The starting design is a nanobody directed at a HigA-family addiction module antidote protein from Enterobacterales. It sits against a largely helical surface, touching it with all three CDR loops and part of its framework.

Target: MSTEKSEPTTVGEMLNEEFLIPLNISPNELAALMGTSHERIRLIIENGQRLTPEEAMLFSEIFSTDVLFWTRLQKIHDAWASK

Starting nanobody: QVQLVESGGGLAQAGGSLRLSCAASGRTSSIHIMAWFRQPPGKEREFVAAGYGSFGKTYYADSVKGRFTISRDNAKNTVYLQMNSLKPEDTAVYYCAAFARNYDGSRPVDAYWGQGTQVTVSS

The predicted pose of the binder on its target:
Amino acid sequence: MSTEKSEPTTVGEMLNEEFLIPLNISPNELAALMGTSHERIRLIIENGQRLTPEEAMLFSEIFSTDVLFWTRLQKIHDAWASK
Amino acid sequence: QVQLVESGGGLAQAGGSLRLSCAASGRTSSIHIMAWFRQPPGKEREFVAAGYGSFGKTYYADSVKGRFTISRDNAKNTVYLQMNSLKPEDTAVYYCAAFARNYDGSRPVDAYWGQGTQVTVSS
């Protein structure tokens, strides 16, 4: 049972709400840009799946974020989920 | 900031070739990804090809693999799309896009789009 007031932002929520939508890039287009499947991107966005290290590096490259941005966000959510 | 201008579109016969150019100007050193997208008549915009960094890594849509090649000329700040073995289904407006670092804005990256260039492939 969660004791947190609210769930932290998932990597998928950050990706979709703060990057894809404002940049006018669809999940299908992102998947193609990364050389991965649309299903993989859907699982990240809709099912909150964790990134692999390779995916975190690609996100950092594509979206020009700090290399630890995505992994730090993921760790925060992981810490919440393990409570 | 960054301006992109496509050129090289036009009419081609099936089996023919065209080369599209995308000339970038402005703060081009901030660009880290160049990509081509297209919008066929009555369809959603779709990805064609992308080049990362100095094009050490490229990706292509399955429908164009082996026929299209993305390349660059750093001295001219120009990206090319060489389109060989053209098919009628390649008919679309082709857009150049650039992903550029945004040092002053609320997002770390911005996307810039060209005006588009029409490619029409007749059978």
């Amino acid at each position: 049972m969660s004791t947190e007031k609210s769930e932290p932002t998932t990597v998928g929520e950050m990706l979709n709400e703060e990057f894809l939508i404002p940049l006018n890039i669809s999940p299908n287009e992102l998947a193609a840009l990364m050389g991965t499947s649309h299903e993989r991107i859907r699982l990240i966005i809709e099912n909150g799946q964790r990134l692999t290290p390779e995916e975190a590096m690609l996100f950092s490259e594509i979206f020009s974020t700090d290399v630890l941005f995505w992994t730090r966000l993921q760790k925060i959510h992981d810490a919440w989920a393990s409570k | 900031q960054v301006q992109l201008v496509e050129s090289g579109g036009g009419l081609a016969q099936a089996g023919g070739s065209l080369r599209l150019s995308c000339a970038a100007s402005g703060r081009t050193s901030s660009i880290h990804i160049m990509a081509w997208f297209r919008q066929p008549p009555g369809k959603e915009r779709e990805f064609v090809a992308a080049g990362y960094g100095s094009f050490g890594k490229t990706y292509y849509a399955d429908s164009v693999k082996g026929r299209f090649t993305i390349s660059r000329d750093n001295a001219k700040n120009t990206v090319y799309l060489q389109m060989n073995s053209l098919k009628p289904e390649d008919t679309a407006v082709y857009y150049c896009a650039a992903f550029a670092r945004n040092y002053d804005g609320s997002r770390p990256v911005d996307a810039y789009w060209g005006q588009g260039t029409q490619v029409t492939v007749s059978s």

Residues are numbered sequentially along each chain, not by an antibody scheme. All structures and outcomes here are computed predictions, and no binding was measured.

In CDR1, His32 hydrogen-bonds to the backbone of target Glu61 and Ile62. In CDR2, Tyr52 and Tyr59 lie against target Leu33. CDR3 covers a hydrophobic patch formed by target Phe19, Leu23 and Phe63, while framework Arg45 makes a salt bridge with target Glu29.

## Step 1: Tyr59Val + Arg101Tyr

With Tyr59Val + Arg101Tyr, binding is expected to stay about level with the starting design. In CDR2, Tyr59 rests on target Leu33, Met34 and Gly35, whereas the shorter valine only grazes Ala32, Leu33 and Gly35. In CDR3, Tyr101 settles against target Ser64, which arginine merely brushed. The loss and gain may cancel, and neither mutation is kept.

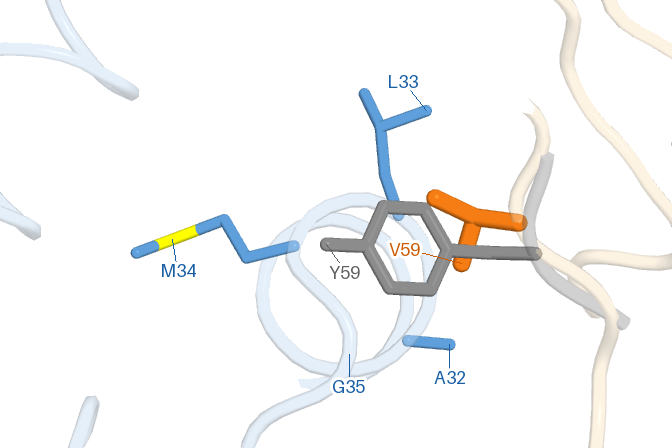
Tyr59Val beside target Ala32, Leu33, Met34 and Gly35, with the old side chain gray, the new one orange and target residues blue. Throughout, dashed lines are the polar contacts of just the one model drawn; the discussion ignores those that don't recur across predictions.

## Step 2: Ile33Met + Val109Tyr

With Ile33Met + Val109Tyr, the nanobody is expected to bind far less tightly. Ile33 in CDR1 normally touches target Ile62, and Val109 in CDR3 nestles against target Phe19, Leu23 and Phe63. The variant has no reliable pose, so its contacts are unknown, but a rigid tyrosine ring may crowd that patch. The starting design stays.

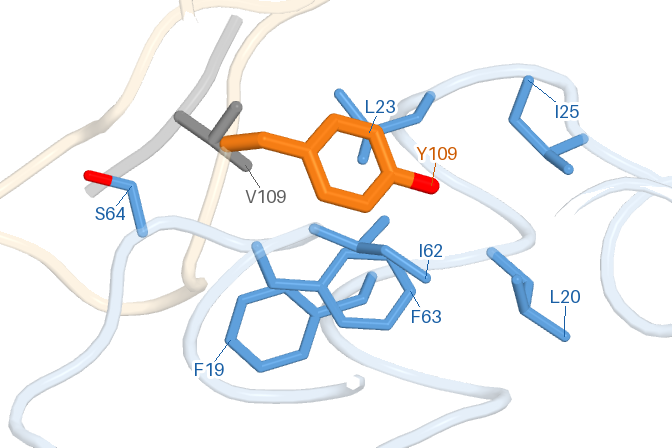
Val109Tyr, laid onto the earlier design's pose, near target Phe19, Leu23 and Phe63.

## Step 3: Ala50Ile + Tyr59Phe

Ala50Ile + Tyr59Phe is predicted to make the nanobody less sticky toward the target. Both CDR2 positions adjoin target Leu33, which Ala50 only skims. Phenylalanine preserves the ring at 59, so the added bulk at 50 is a plausible cause, though the model cannot place this variant dependably. The pair is dropped.

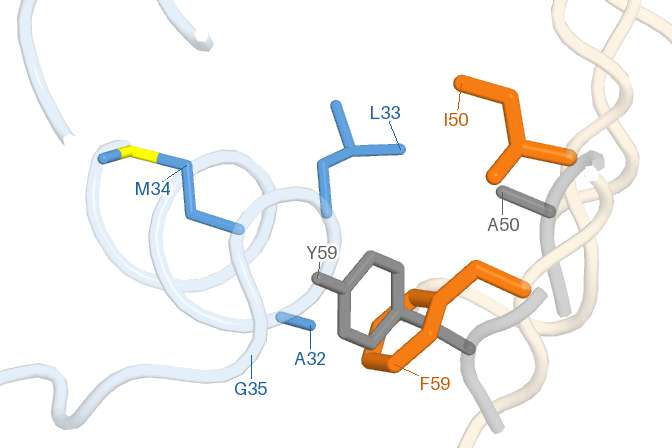
Tyr59Phe + Ala50Ile beside target Ala32, Leu33, Met34 and Gly35.

## Step 4: His32Asn + Phe99Ile

After His32Asn + Phe99Ile, binding is expected to decrease. The shorter asparagine may not reproduce the histidine's hydrogen bonds to the target backbone, and isoleucine removes the CDR3 ring that leans on target Ile25. With the pose uncertain, either could be responsible, and both are discarded.

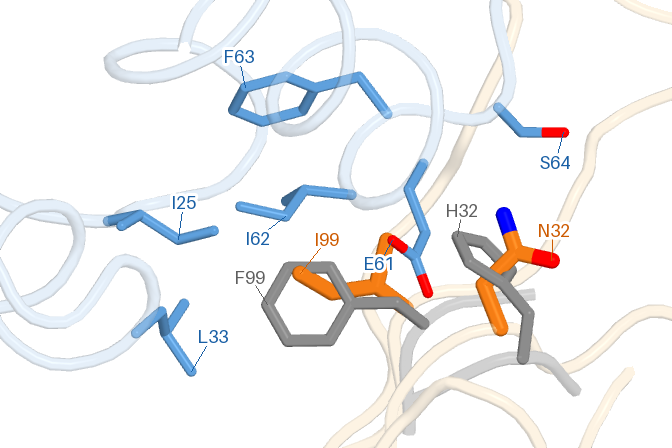
His32Asn + Phe99Ile near target Ile25, Glu61 and Ile62.

## Step 5: Tyr52Arg + Ala111Gln

Carrying Tyr52Arg + Ala111Gln, the nanobody is expected to bind less tightly. Tyr52 hydrogen-bonds to the backbone of target Leu33 and lies against Leu33, Glu61 and Ile62, while Ala111 in CDR3 meets target Leu23. No trustworthy pose emerges, but both replacements bring polar groups to mostly greasy surfaces, which may explain the loss. Neither is retained.

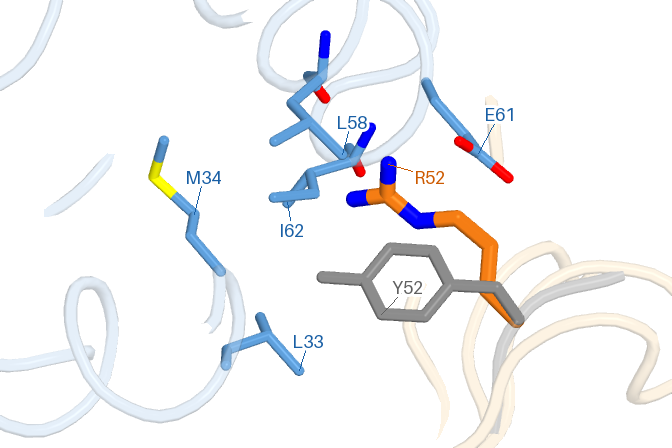
Tyr52Arg, laid onto the earlier design's pose, among target Leu33, Leu58, Glu61 and Ile62.

## Step 6: His32Ile + Tyr59Leu

His32Ile + Tyr59Leu leaves the nanobody less sticky in the prediction, with its placement in doubt. An isoleucine side chain cannot hydrogen-bond to target Glu61 and Ile62. Since losing the ring at 59 was tolerated in step 1, position 32 is the likelier cause. The starting design remains the best so far.

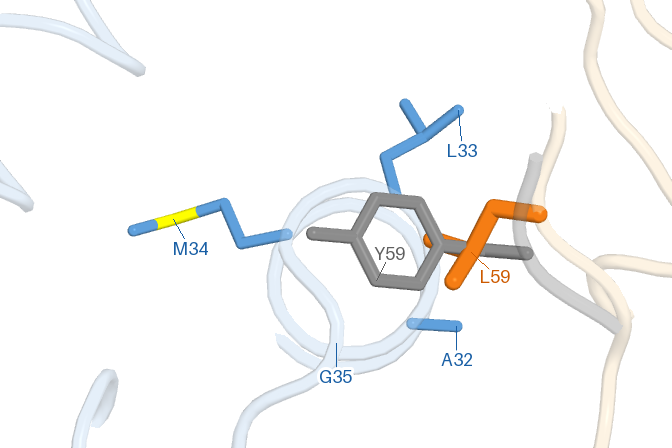
Tyr59Leu beside target Ala32, Leu33, Met34 and Gly35.

## Step 7: Arg101Trp + Pro108Ser

With Arg101Trp + Pro108Ser, binding is expected to fall sharply. Pro108 fits against target Phe19, Ser64 and Thr65, and its ring probably stiffens CDR3. Serine offers less nonpolar surface and more flexibility, while tryptophan adds bulk near target Ser64. The model finds no convincing pose, and the pair is set aside.

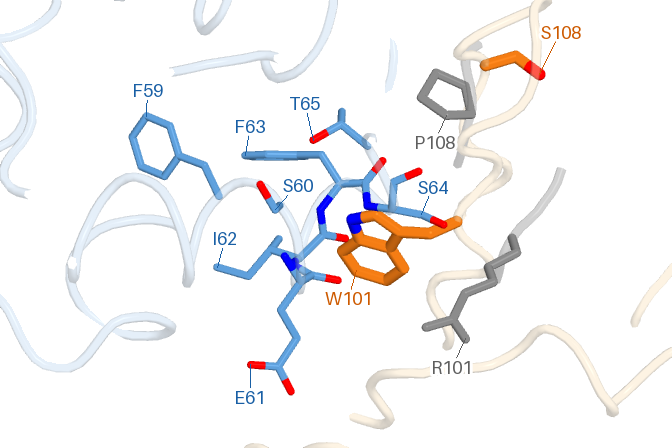
Pro108Ser + Arg101Trp, laid onto the earlier design's pose, near target Phe63, Ser64 and Thr65.

## Step 8: Arg107Asn + Val109Ile

With Arg107Asn + Val109Ile, much weaker binding is expected, and the pose is unresolved. In CDR3, Arg107 lies against target Pro22, which asparagine may be too short to reach. Isoleucine adds just one carbon beside target Phe19, Leu23 and Phe63, but its branched shape could fit poorly. Both are dropped.

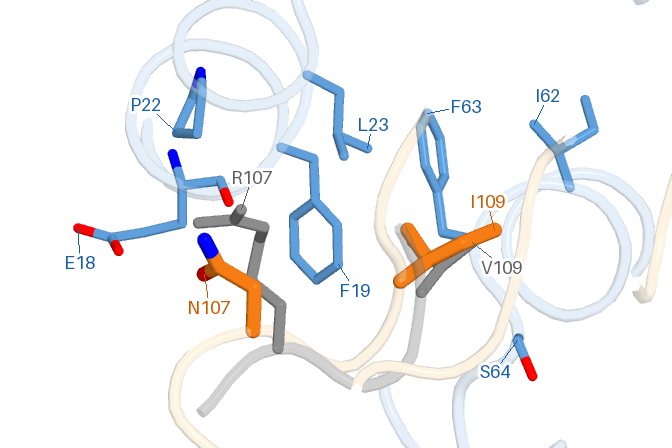
Val109Ile + Arg107Asn near target Phe19, Pro22, Leu23 and Phe63.

## Step 9: His32Arg + Asp110Leu

His32Arg + Asp110Leu is predicted to make the nanobody less sticky. Asp110 in CDR3 only grazes target Leu23, so leucine looks chemically suitable there. Arginine can donate hydrogen bonds, but may be too long to take over from histidine at the target's Glu61 and Ile62 backbone. No dependable pose is available to check this, and neither mutation stays.

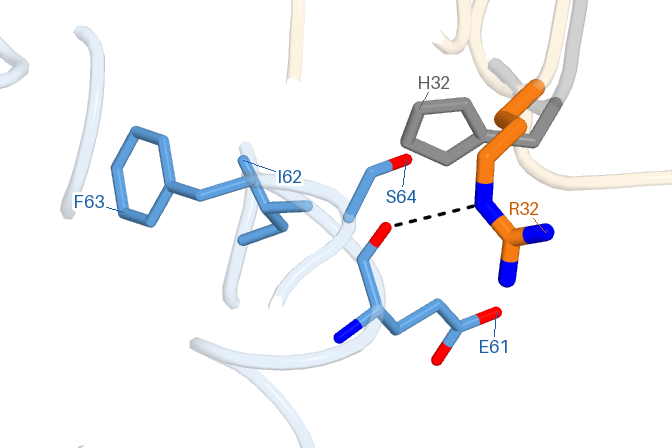
His32Arg beside target Glu61, Ile62, Phe63 and Ser64.

## Step 10: Arg101Lys + Asp110Asn

After Arg101Lys + Asp110Asn, binding is expected to increase. Like the residues they replace, Lys101 only brushes target Ser64 and Asn110 only brushes target Leu23, so their own contacts do not explain the gain. Elsewhere, His32 gains a hydrogen bond to target Ser64, and Arg107 now reaches target Leu23. The loops may settle differently, perhaps because a negative charge beside the hydrophobic patch is gone. This becomes the best design so far, and both mutations carry forward.

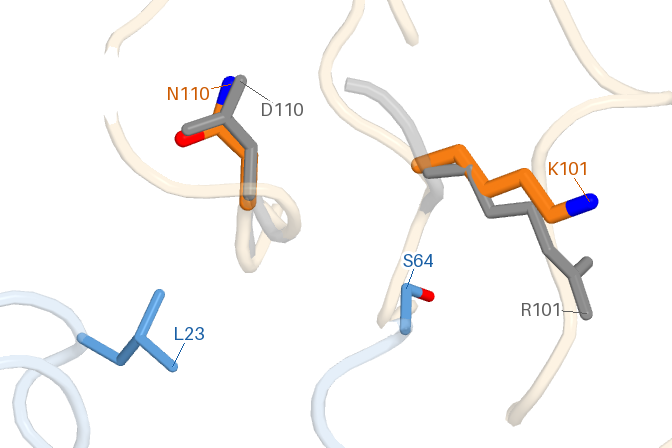
Arg101Lys + Asp110Asn beside target Leu23 and Ser64.

## Step 11: Tyr52Arg + Ala111Phe

With Tyr52Arg + Ala111Phe, the nanobody is expected to bind far less tightly than the best design so far, and it cannot be placed reliably. As in step 5, the ring against target Leu33 and Ile62 is removed. Phenylalanine matches the hydrophobicity of target Leu23 but may be too large for position 111. Neither is kept.

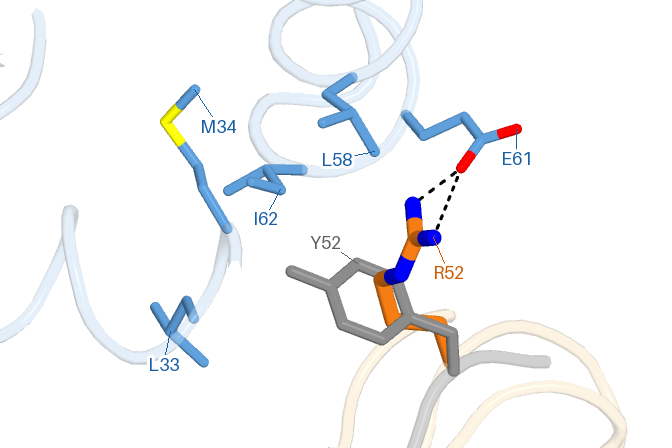
Tyr52Arg among target Leu33, Leu58, Glu61 and Ile62.

## Step 12: Ile33Val + Ser106Gly

Ile33Val + Ser106Gly leaves the predicted stickiness about the same. Valine trades isoleucine's firm contact with target Ile62 for light touches on Leu33 and Ile62. In CDR3, neither serine nor glycine at 106 engages the target consistently. The trimming seems tolerable, but the step 10 design stays.

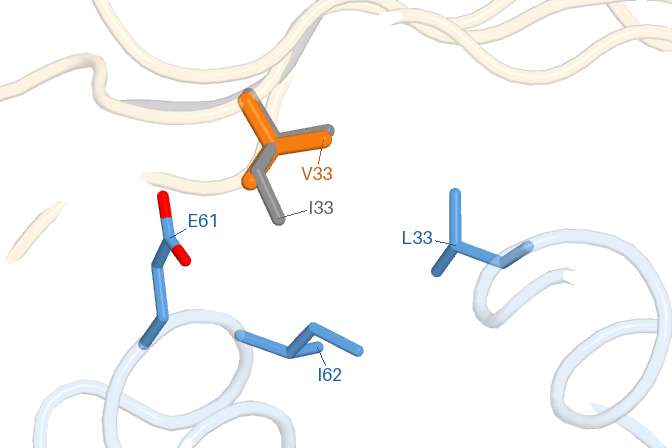
Ile33Val beside target Leu33, Glu61 and Ile62.

## Step 13: Pro108Trp + Val109Glu

With Pro108Trp + Val109Glu, binding is expected to drop steeply. Both original residues lie against target Phe19. Tryptophan is much larger than proline, and glutamate brings a charge to a hydrophobic patch, where shedding its water would be costly. Either could account for the lack of a credible pose, and both are discarded.

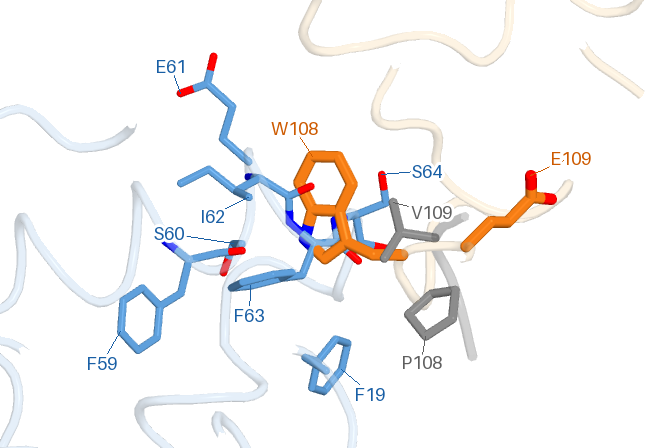
Pro108Trp + Val109Glu, laid onto the earlier design's pose, near target Phe19, Ile62, Phe63 and Ser64.

## Step 14: Ile33Phe + Ala111Phe

Carrying Ile33Phe + Ala111Phe, the nanobody is expected to bind much more weakly. Large rings replace the smaller side chains facing target Ile62 and Leu23. The pose is uncertain, but crowding would fit the losses with Met33 in step 2 and Phe111 in step 11. The pair is dropped.

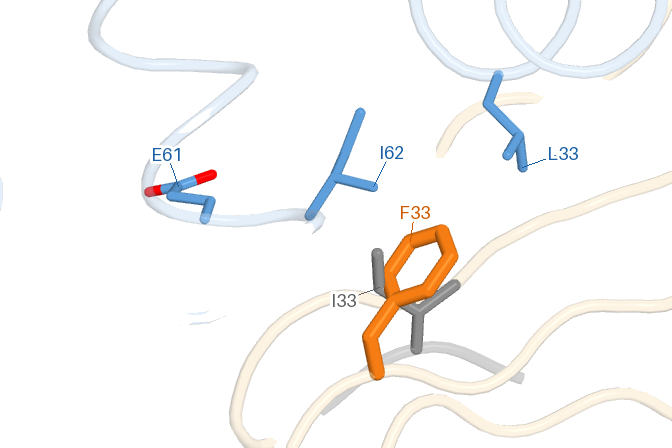
Ile33Phe beside target Leu33, Glu61 and Ile62.

## Step 15: Val109Met + Ala111Val

Val109Met + Ala111Val is predicted to make the nanobody far stickier. Met109 keeps valine's contacts with target Leu23 and Phe63, leaves Phe19 and reaches Ser64. Val111 meets target Leu23 as alanine did, with more nonpolar surface to offer. Elsewhere, Tyr52 gains target Leu58, while Phe99 loses target Ile25 and Arg107 loses target Leu23.

Flexible, unbranched methionine may adapt to the patch better than tyrosine or isoleucine, and valine may fill space without crowding it. Their shares of the gain cannot be separated. Both carry forward into the new best design so far.

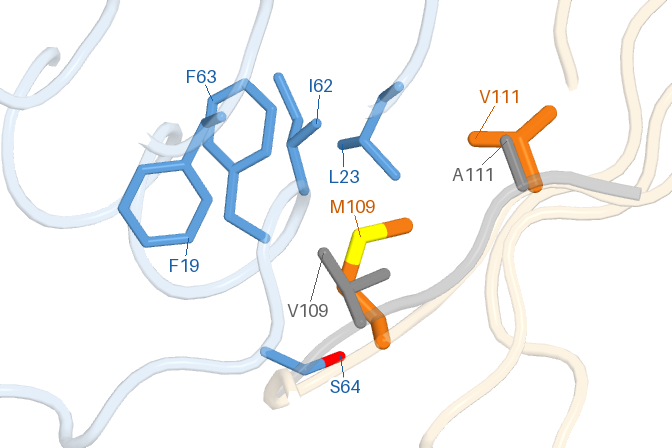
Val109Met + Ala111Val against target Phe19, Leu23, Phe63 and Ser64.

## Step 16: Lys57Arg + Phe99Ala

After Lys57Arg + Phe99Ala, binding is expected to decrease greatly. In the best design so far, Lys57 in CDR2 forms a salt bridge with target Glu61, and Phe99 rests on target Leu33 and Ile62. Arginine preserves the charge, whereas alanine removes the whole ring and is the likelier cause, though no reliable pose confirms it. Neither is kept.

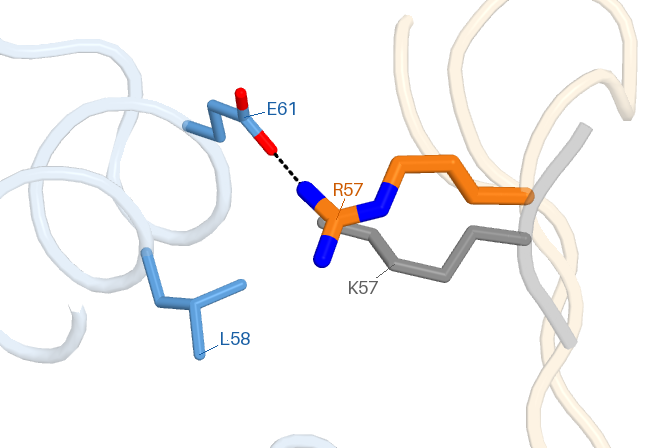
Lys57Arg near target Leu58 and Glu61.

## The resulting design

The best design overall comes from step 15 and carries Arg101Lys + Val109Met + Asp110Asn + Ala111Val, all in CDR3. It is predicted to bind far more strongly than the start, with a confidently modelled interface.

Final nanobody: QVQLVESGGGLAQAGGSLRLSCAASGRTSSIHIMAWFRQPPGKEREFVAAGYGSFGKTYYADSVKGRFTISRDNAKNTVYLQMNSLKPEDTAVYYCAAFAKNYDGSRPMNVYWGQGTQVTVSS

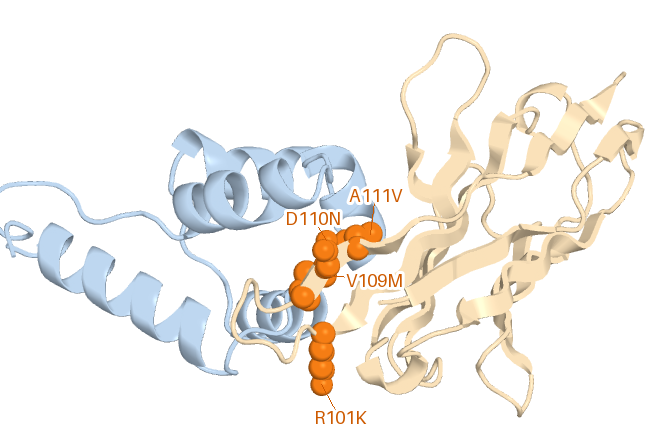
The whole final complex, with the target pale blue, the nanobody pale orange and side chains that differ from the start as orange spheres.

## What this target wants

Because mutations came in pairs, single-position preferences are inferences. At the target's Phe19, Leu23 and Phe63 patch, the predictions favor moderately sized nonpolar side chains: proline at binder position 108, methionine at 109 and valine at 111. Nearby, they favor Lys101 together with uncharged Asn110, and keeping Arg107 against target Pro22.

Around target Leu33 and Ile62, they favor aromatic rings at binder positions 52 and 99, isoleucine or valine at 33, and His32 for hydrogen bonds to the backbone. Position 59 appears more forgiving. The modelled interface also includes salt bridges from Arg45 to target Glu29 and Lys57 to target Glu61, plus the framework rings Phe37 and Phe47, although Arg45 and these rings were never varied.

The predictions argue against large rings at 33, 108, 109 and 111, a negative charge at 109, and replacing His32, Tyr52 or Phe99.